# A minibinder for a bacterial EndoU domain

A loop tryptophan is the most distinctive residue of this site on an EndoU nuclease domain-containing protein from Bacillaceae. The starting design, a 64-residue minibinder, gathered strand and helix side chains around it. All structures and binding effects here were computed rather than measured.

Target: MFILLVHKLPVQHIGKKAILKIGKKTFQAKSKDAAKKATVNFSNATIKAGGKNVYFTKAKMQHILQNHHPNYWTGKGGKSMFDPSLSVNGVKNIVTNVINSNKTTIGNALKKGNSVNVYKTINGIKYKVNIGKDGYVKSAYPV

Starting binder: MSSSSEEIRVEIRLPDGRVVGTYRRTRSSPNAPPRYRLSVKEDPDVDYEEVARVLVGLNALLAQ

Co-folded model of the target and the binder:
Amino acid sequence: MFILLVHKLPVQHIGKKAILKIGKKTFQAKSKDAAKKATVNFSNATIKAGGKNVYFTKAKMQHILQNHHPNYWTGKGGKSMFDPSLSVNGVKNIVTNVINSNKTTIGNALKKGNSVNVYKTINGIKYKVNIGKDGYVKSAYPV
Amino acid sequence: MSSSSEEIRVEIRLPDGRVVGTYRRTRSSPNAPPRYRLSVKEDPDVDYEEVARVLVGLNALLAQ
């Protein structure tokens, strides 16, 4: 037996006037440079997958954060978001975990010259990682 | 065996009252991890940089 509770916060009006009030007083905006600053010390990763290499770079982490992390979103990209409490290292660990759980699938695709999408459920959330035919991580987000 | 779900939904509105986006946090049960979704319309009246700034502040408020 399931009881479904829909609990809504009070509707928050974020328009040109309301946004200006919030932006001026309450929040130092994490700027569109926020992902760059947060990844300054990001170490690139190379992961061997079935005789091929997967490359997870600082630039691609910045892209992931800017499109799919609520605290780094820049108005580009998708609708699905990582948990805002996840650190950059937390996101890195998720992406790496998905890759490490799918090495054979990735290796087979890269040997054929193909890109590949791989998936893993981690702590109840299914994550997608897209790897280009060049072996670079291109995107990642919850699905 | 009862479980409950949760939804926190924030509407993003222009001054004229049009809803141009939503930000949602949902849980399937009290102990389930939350899911987060952002939807923002393509609209010439939307300042996307301002939306991004508001999201940062909104997540700070929701963490309290």

Binder Leu38, Val40, Val51, Ala52 and Leu55 surrounded that tryptophan, target Trp73. Binder Tyr36 and Leu38, on the third strand, made backbone hydrogen bonds to target Met81 and Lys79, respectively. Each step placed substitutions in the running best binder.

## The strands and the helix face

Step 1 combined P15K, L38I and E49R, which rendered the binder far weaker in predicted binding. Leu38 had lain against target Trp73 and Met81, Glu49 had formed a salt bridge with target Lys32, and Pro15 had grazed target Lys16. The variant could not be placed reliably. Charge repulsion or a poorly fitting branched side chain may have contributed.

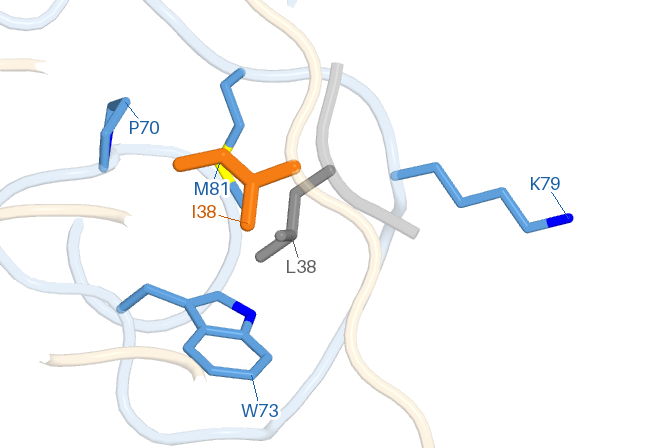
L38I overlaid on the earlier pose near target Pro70, Trp73, Lys79 and Met81, with the old side chain gray, the new one orange and the target's residues blue. Each close-up shows one of several predicted models, with close polar atoms joined by dashes; the discussion ignores those that don't recur across predictions.

In step 2, the E7Q, P15N, R35K variant seemed, by prediction, to bind less strongly than the running best. Glu7 and Pro15 had been peripheral, whereas Arg35 had rested on target Ile125 and hydrogen-bonded to the backbone of target Val143. Lysine keeps the charge but has less reach, a possible cause that the uncertain pose could not confirm.

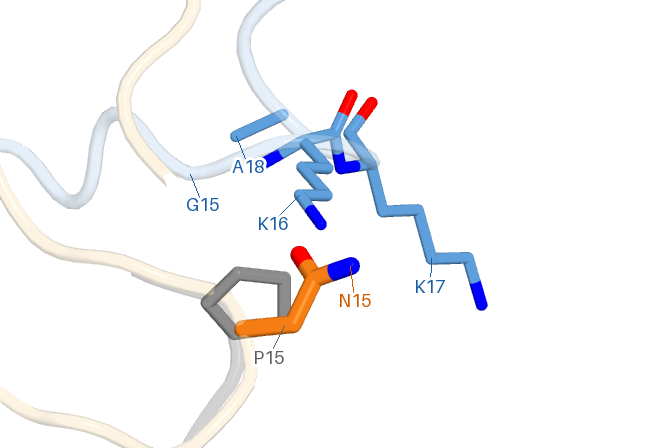
P15N overlaid on the earlier pose near target Gly15, Lys16, Lys17 and Ala18.

Step 3, I8P, hurt modelled binding badly. Ile8 had only brushed target His7, yet no dependable pose remained. Proline lacks a backbone NH and probably disrupted the binder's first strand.

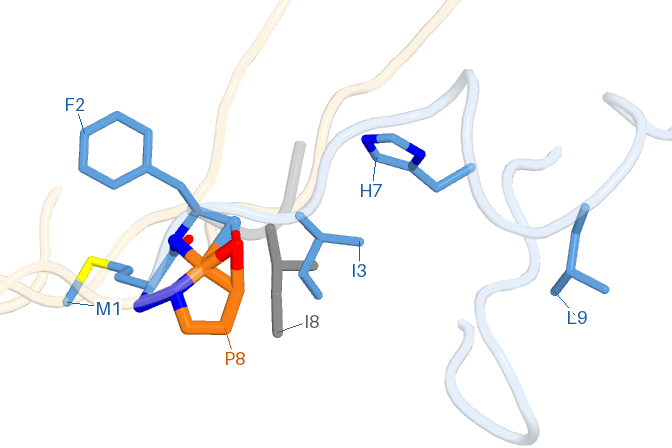
I8P near target Met1, Phe2, Ile3, His7 and Leu9.

Step 4 brought V51L, V56M and N59Q, and the predicted complex was much looser. Val51 had met target Trp73, Val56 target Lys30 and Asn71, and Asn59 target Pro84. Each replacement was larger, so the helix face may have become crowded, although the new arrangement was unresolved.

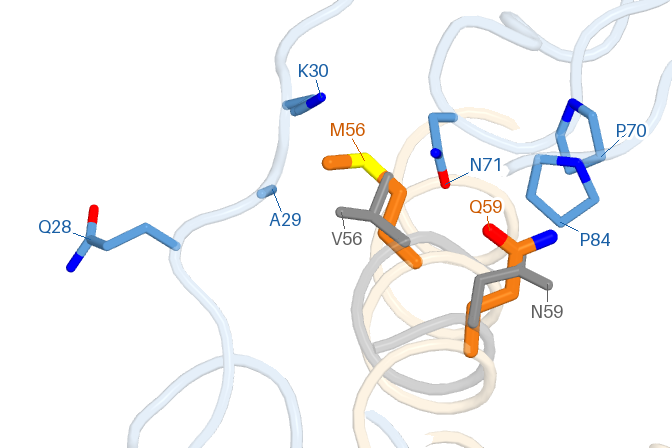
V56M and N59Q overlaid on the earlier pose near target Lys30, Pro70, Asn71 and Pro84.

According to the model, P15Y, R35M and G57L in step 5 greatly decreased binding. Methionine cannot reproduce arginine's side-chain hydrogen bonding, and leucine added bulk where Gly57 had skimmed target Phe27. With no trustworthy pose, neither explanation could be singled out.

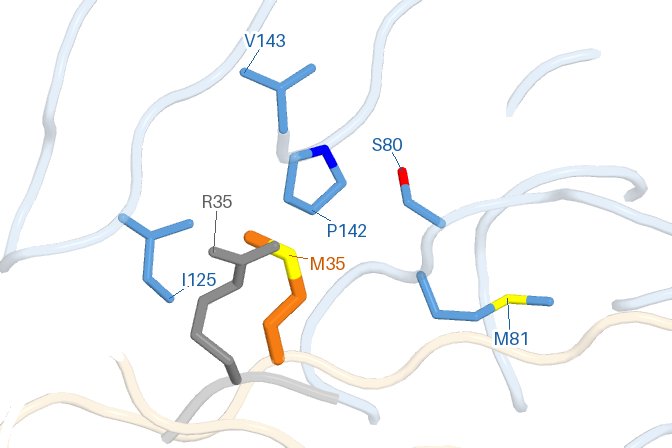
R35M near target Ser80, Met81, Ile125, Pro142 and Val143.

For step 6, with V10K, A52E and R53A, the predicted outlook was strongly negative. Ala52 had sat against target Trp73 and Arg53 against target Ala29, while Val10 had no lasting contact. The pose became uncertain, perhaps because a carboxylate suited the indole surface less well than a methyl group.

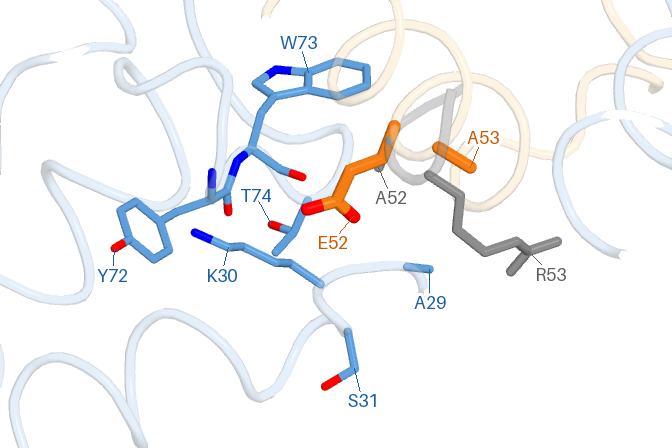
A52E and R53A overlaid on the earlier pose near target Ala29, Lys30 and Trp73.

Step 7 made E49K alone, which lowered predicted affinity. The salt bridge from Glu49 to target Lys32 gave way to a glancing contact between lysines. Losing that attraction was the likely cost, and it may also have affected E49R in step 1.

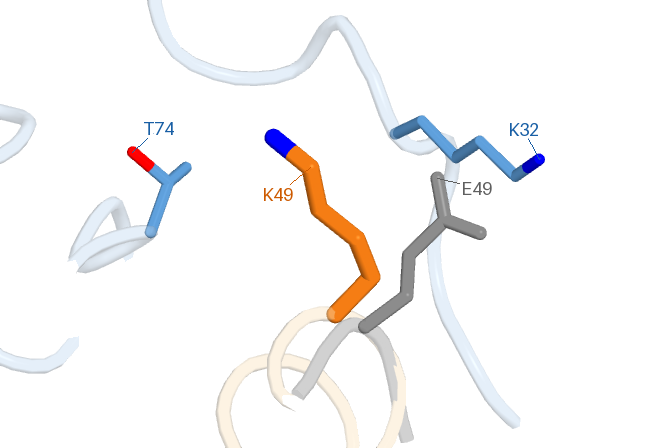
E49K near target Lys32 and Thr74, with the old binder overlaid on the new pose.

## Around target Met81, Trp73 and Pro70

In step 8, the S3N, R35W, Y36D variant was predicted to bind far less strongly. Ser3 had been clear of the target, but Tyr36 had covered target Met81, Asp83 and Pro84. Aspartate removed that ring and brought negative charge near an acidic residue, while tryptophan displaced Arg35. Either could explain the lack of a settled pose.

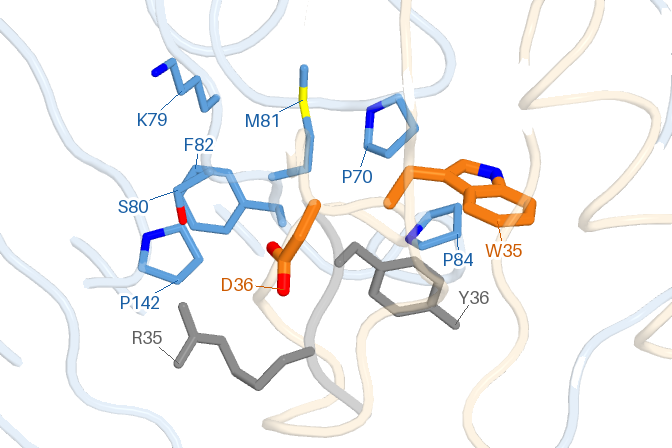
Y36D and R35W overlaid on the earlier pose near target Met81, Phe82, Pro84 and Pro142.

The V10A, L38P and A52L substitutions of step 9 severely hurt computed binding, leaving no credible placement. Proline at 38 would disturb the strand where it had paired with target Lys79, and leucine at 52 might crowd target Trp73.

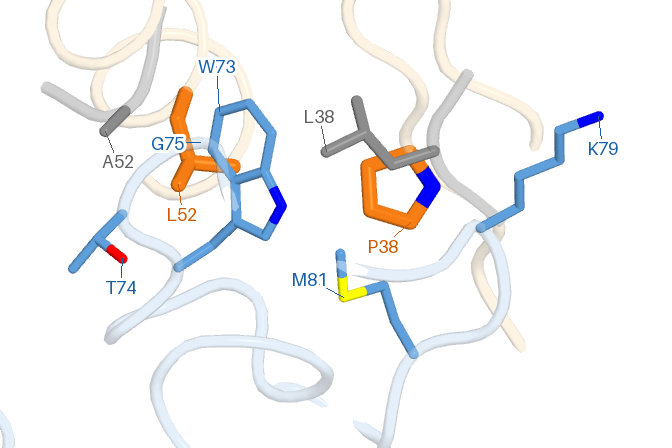
L38P and A52L overlaid on the earlier pose near target Trp73, Lys79 and Met81.

Step 10 introduced E11R, L38M and A52G, and modelled binding was much looser. Glu11 had made no stable contact, but the other positions both bordered target Trp73. A more flexible side chain at 38 and a missing methyl at 52 may have loosened that pocket, though the pose was too doubtful to tell.

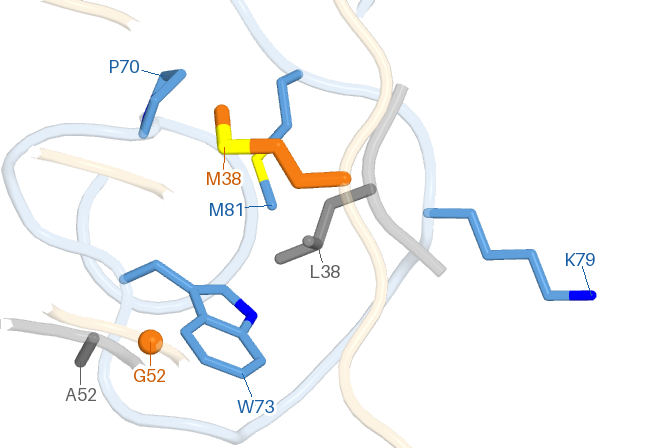
L38M and A52G overlaid on the earlier pose near target Pro70, Trp73, Lys79 and Met81.

According to the model, Y23N in step 11 sharply decreased binding. Tyr23, on the second strand, had leaned on target Pro70, and the variant had no reliable pose. Aromatic rings pack well against proline, and the small, polar asparagine probably could not replace that surface.

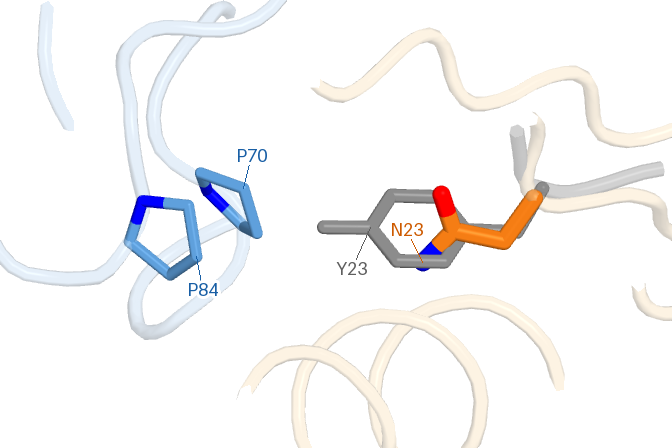
Y23N overlaid on the earlier pose near target Pro70 and Pro84.

Step 12, L62P, had a very unfavorable predicted outlook. Leu62 had no persistent target contact, so contacts did not explain the loss of a defined pose. Proline may have broken the end of the binder's helix.

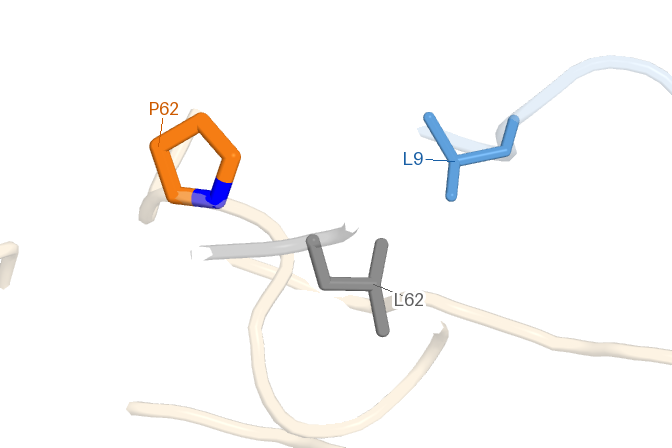
L62P overlaid on the earlier pose near target Leu9.

In step 13, Y36V left the binder far less potent in predicted binding, with its position unresolved. Valine suits strands and could still offer backbone hydrogen bonds to target Met81. The loss therefore suggested that the broad tyrosine side chain itself mattered, consistent with step 8.

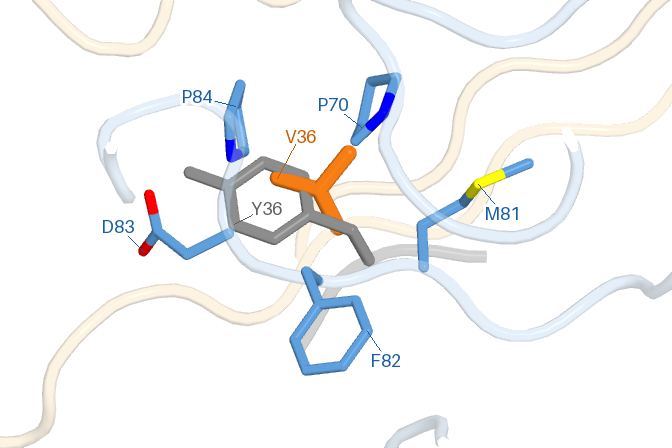
Y36V overlaid on the earlier pose near target Pro70, Met81, Asp83 and Pro84.

The R13M, L38I, N59R variant of step 14 appeared, in the model, to bind much less strongly. Arg13 had not engaged the target steadily. Isoleucine again altered the shape facing target Trp73, and arginine added bulk beside target Pro84. No convincing pose emerged to separate their effects.

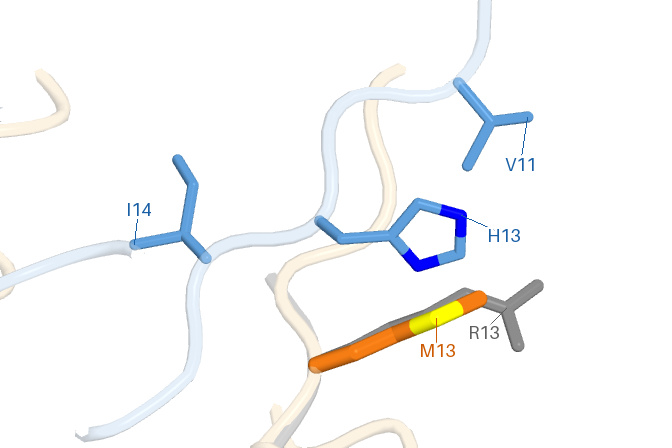
R13M overlaid on the earlier pose near target Val11, His13 and Ile14.

## The helix and the target's glycine-rich loop

Step 15, E50Y, helped predicted binding. Neither glutamate nor tyrosine at 50 held a steady target contact, but the pose shifted. Binder Tyr48 now met target Gly75, Leu55 reached target Pro70, and Leu58 reached target Ile22. The benefit therefore seemed indirect, through a reseated helix. This variant replaced the starting design as the running best.

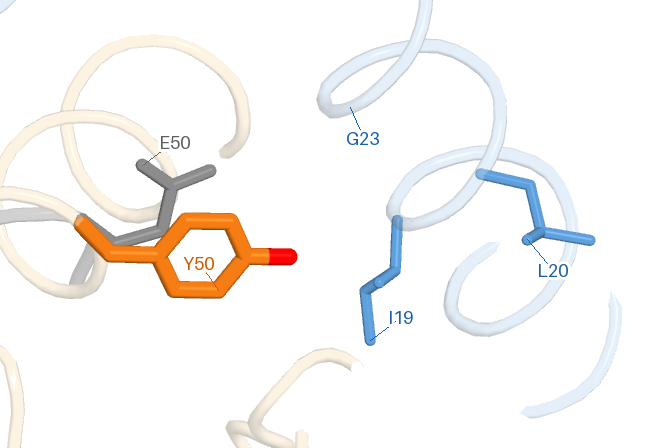
E50Y near target Ile19, Leu20 and Gly23.

Step 16 added E11R, L38K and Y48H, and the predicted complex was far looser than the new running best. Glu11 had lightly touched target Ile19, and Tyr48 had rested on target Gly75. Lysine at 38 put a charge into the nonpolar patch at target Trp73 and Met81, a plausible but unisolated reason why no firm pose survived.

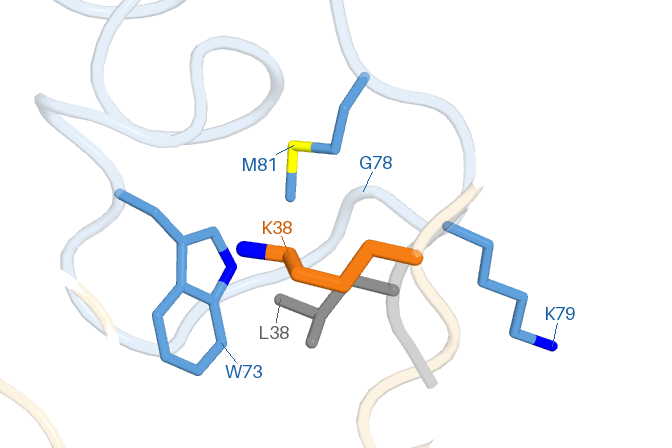
L38K overlaid on the earlier pose near target Trp73, Gly78, Lys79 and Met81.

According to the model, S28A, Y48R and N59S in step 17 greatly increased binding. Arg48 kept the packing on target Gly75 and added a hydrogen bond to its backbone, which glycine leaves accessible. The smaller Ser59 touched target Pro70 as well as Pro84, while position 28 stayed uninvolved. As the pose shifted, binder Ala63 gained target Pro84 and Tyr36 lost it. The new hydrogen bond and a closer helix fit may both have helped, but no substitution was tested alone. All three were carried forward.

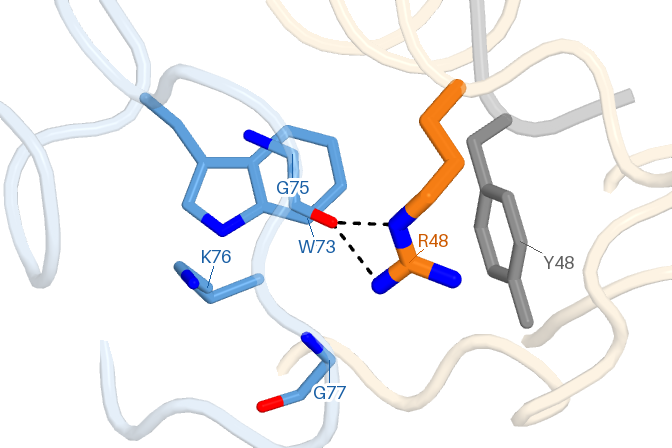
Y48R near target Trp73, Gly75, Lys76 and Gly77.

## What the target wants

The best design overall carried S28A, Y48R, E50Y and N59S, had a confidently modelled interface, and was predicted to bind far better than the start.

Final binder: MSSSSEEIRVEIRLPDGRVVGTYRRTRASPNAPPRYRLSVKEDPDVDREYVARVLVGLSALLAQ

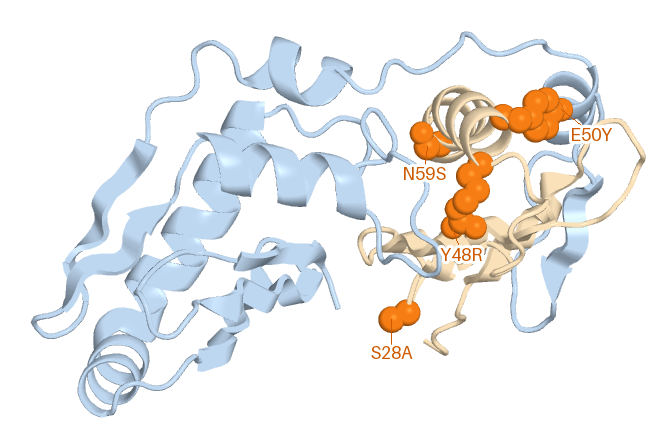
The final complex, with the target pale blue, the binder pale orange and side chains that differ from the start as orange spheres.

The predictions favored a compact nonpolar pocket for target Trp73, built from binder Leu38, Val40, Val51, Ala52 and Leu55. Beside it, they favored an intact strand bonded to target Lys79 and Met81, with an aromatic ring at binder position 36 and Arg35 reaching target Ile125 and Val143. Every replacement at 35, 38 or 52 fared worse, though always alongside other substitutions.

On the helix, the favored combination was arginine at 48 for the backbone of target Gly75, a small residue at 59 by target Pro70 and Pro84, and tyrosine at 50 acting indirectly. Binder Val54 and Leu58 extended the nonpolar contact to target Ile3 and Ile22.

The predictions disfavored proline within the binder's strands or helix, trading Tyr23 or Tyr36 for small side chains, and positive charge at 49. The tests at 23 and 49 applied to the starting pose, since neither residue was among the final design's main contacts.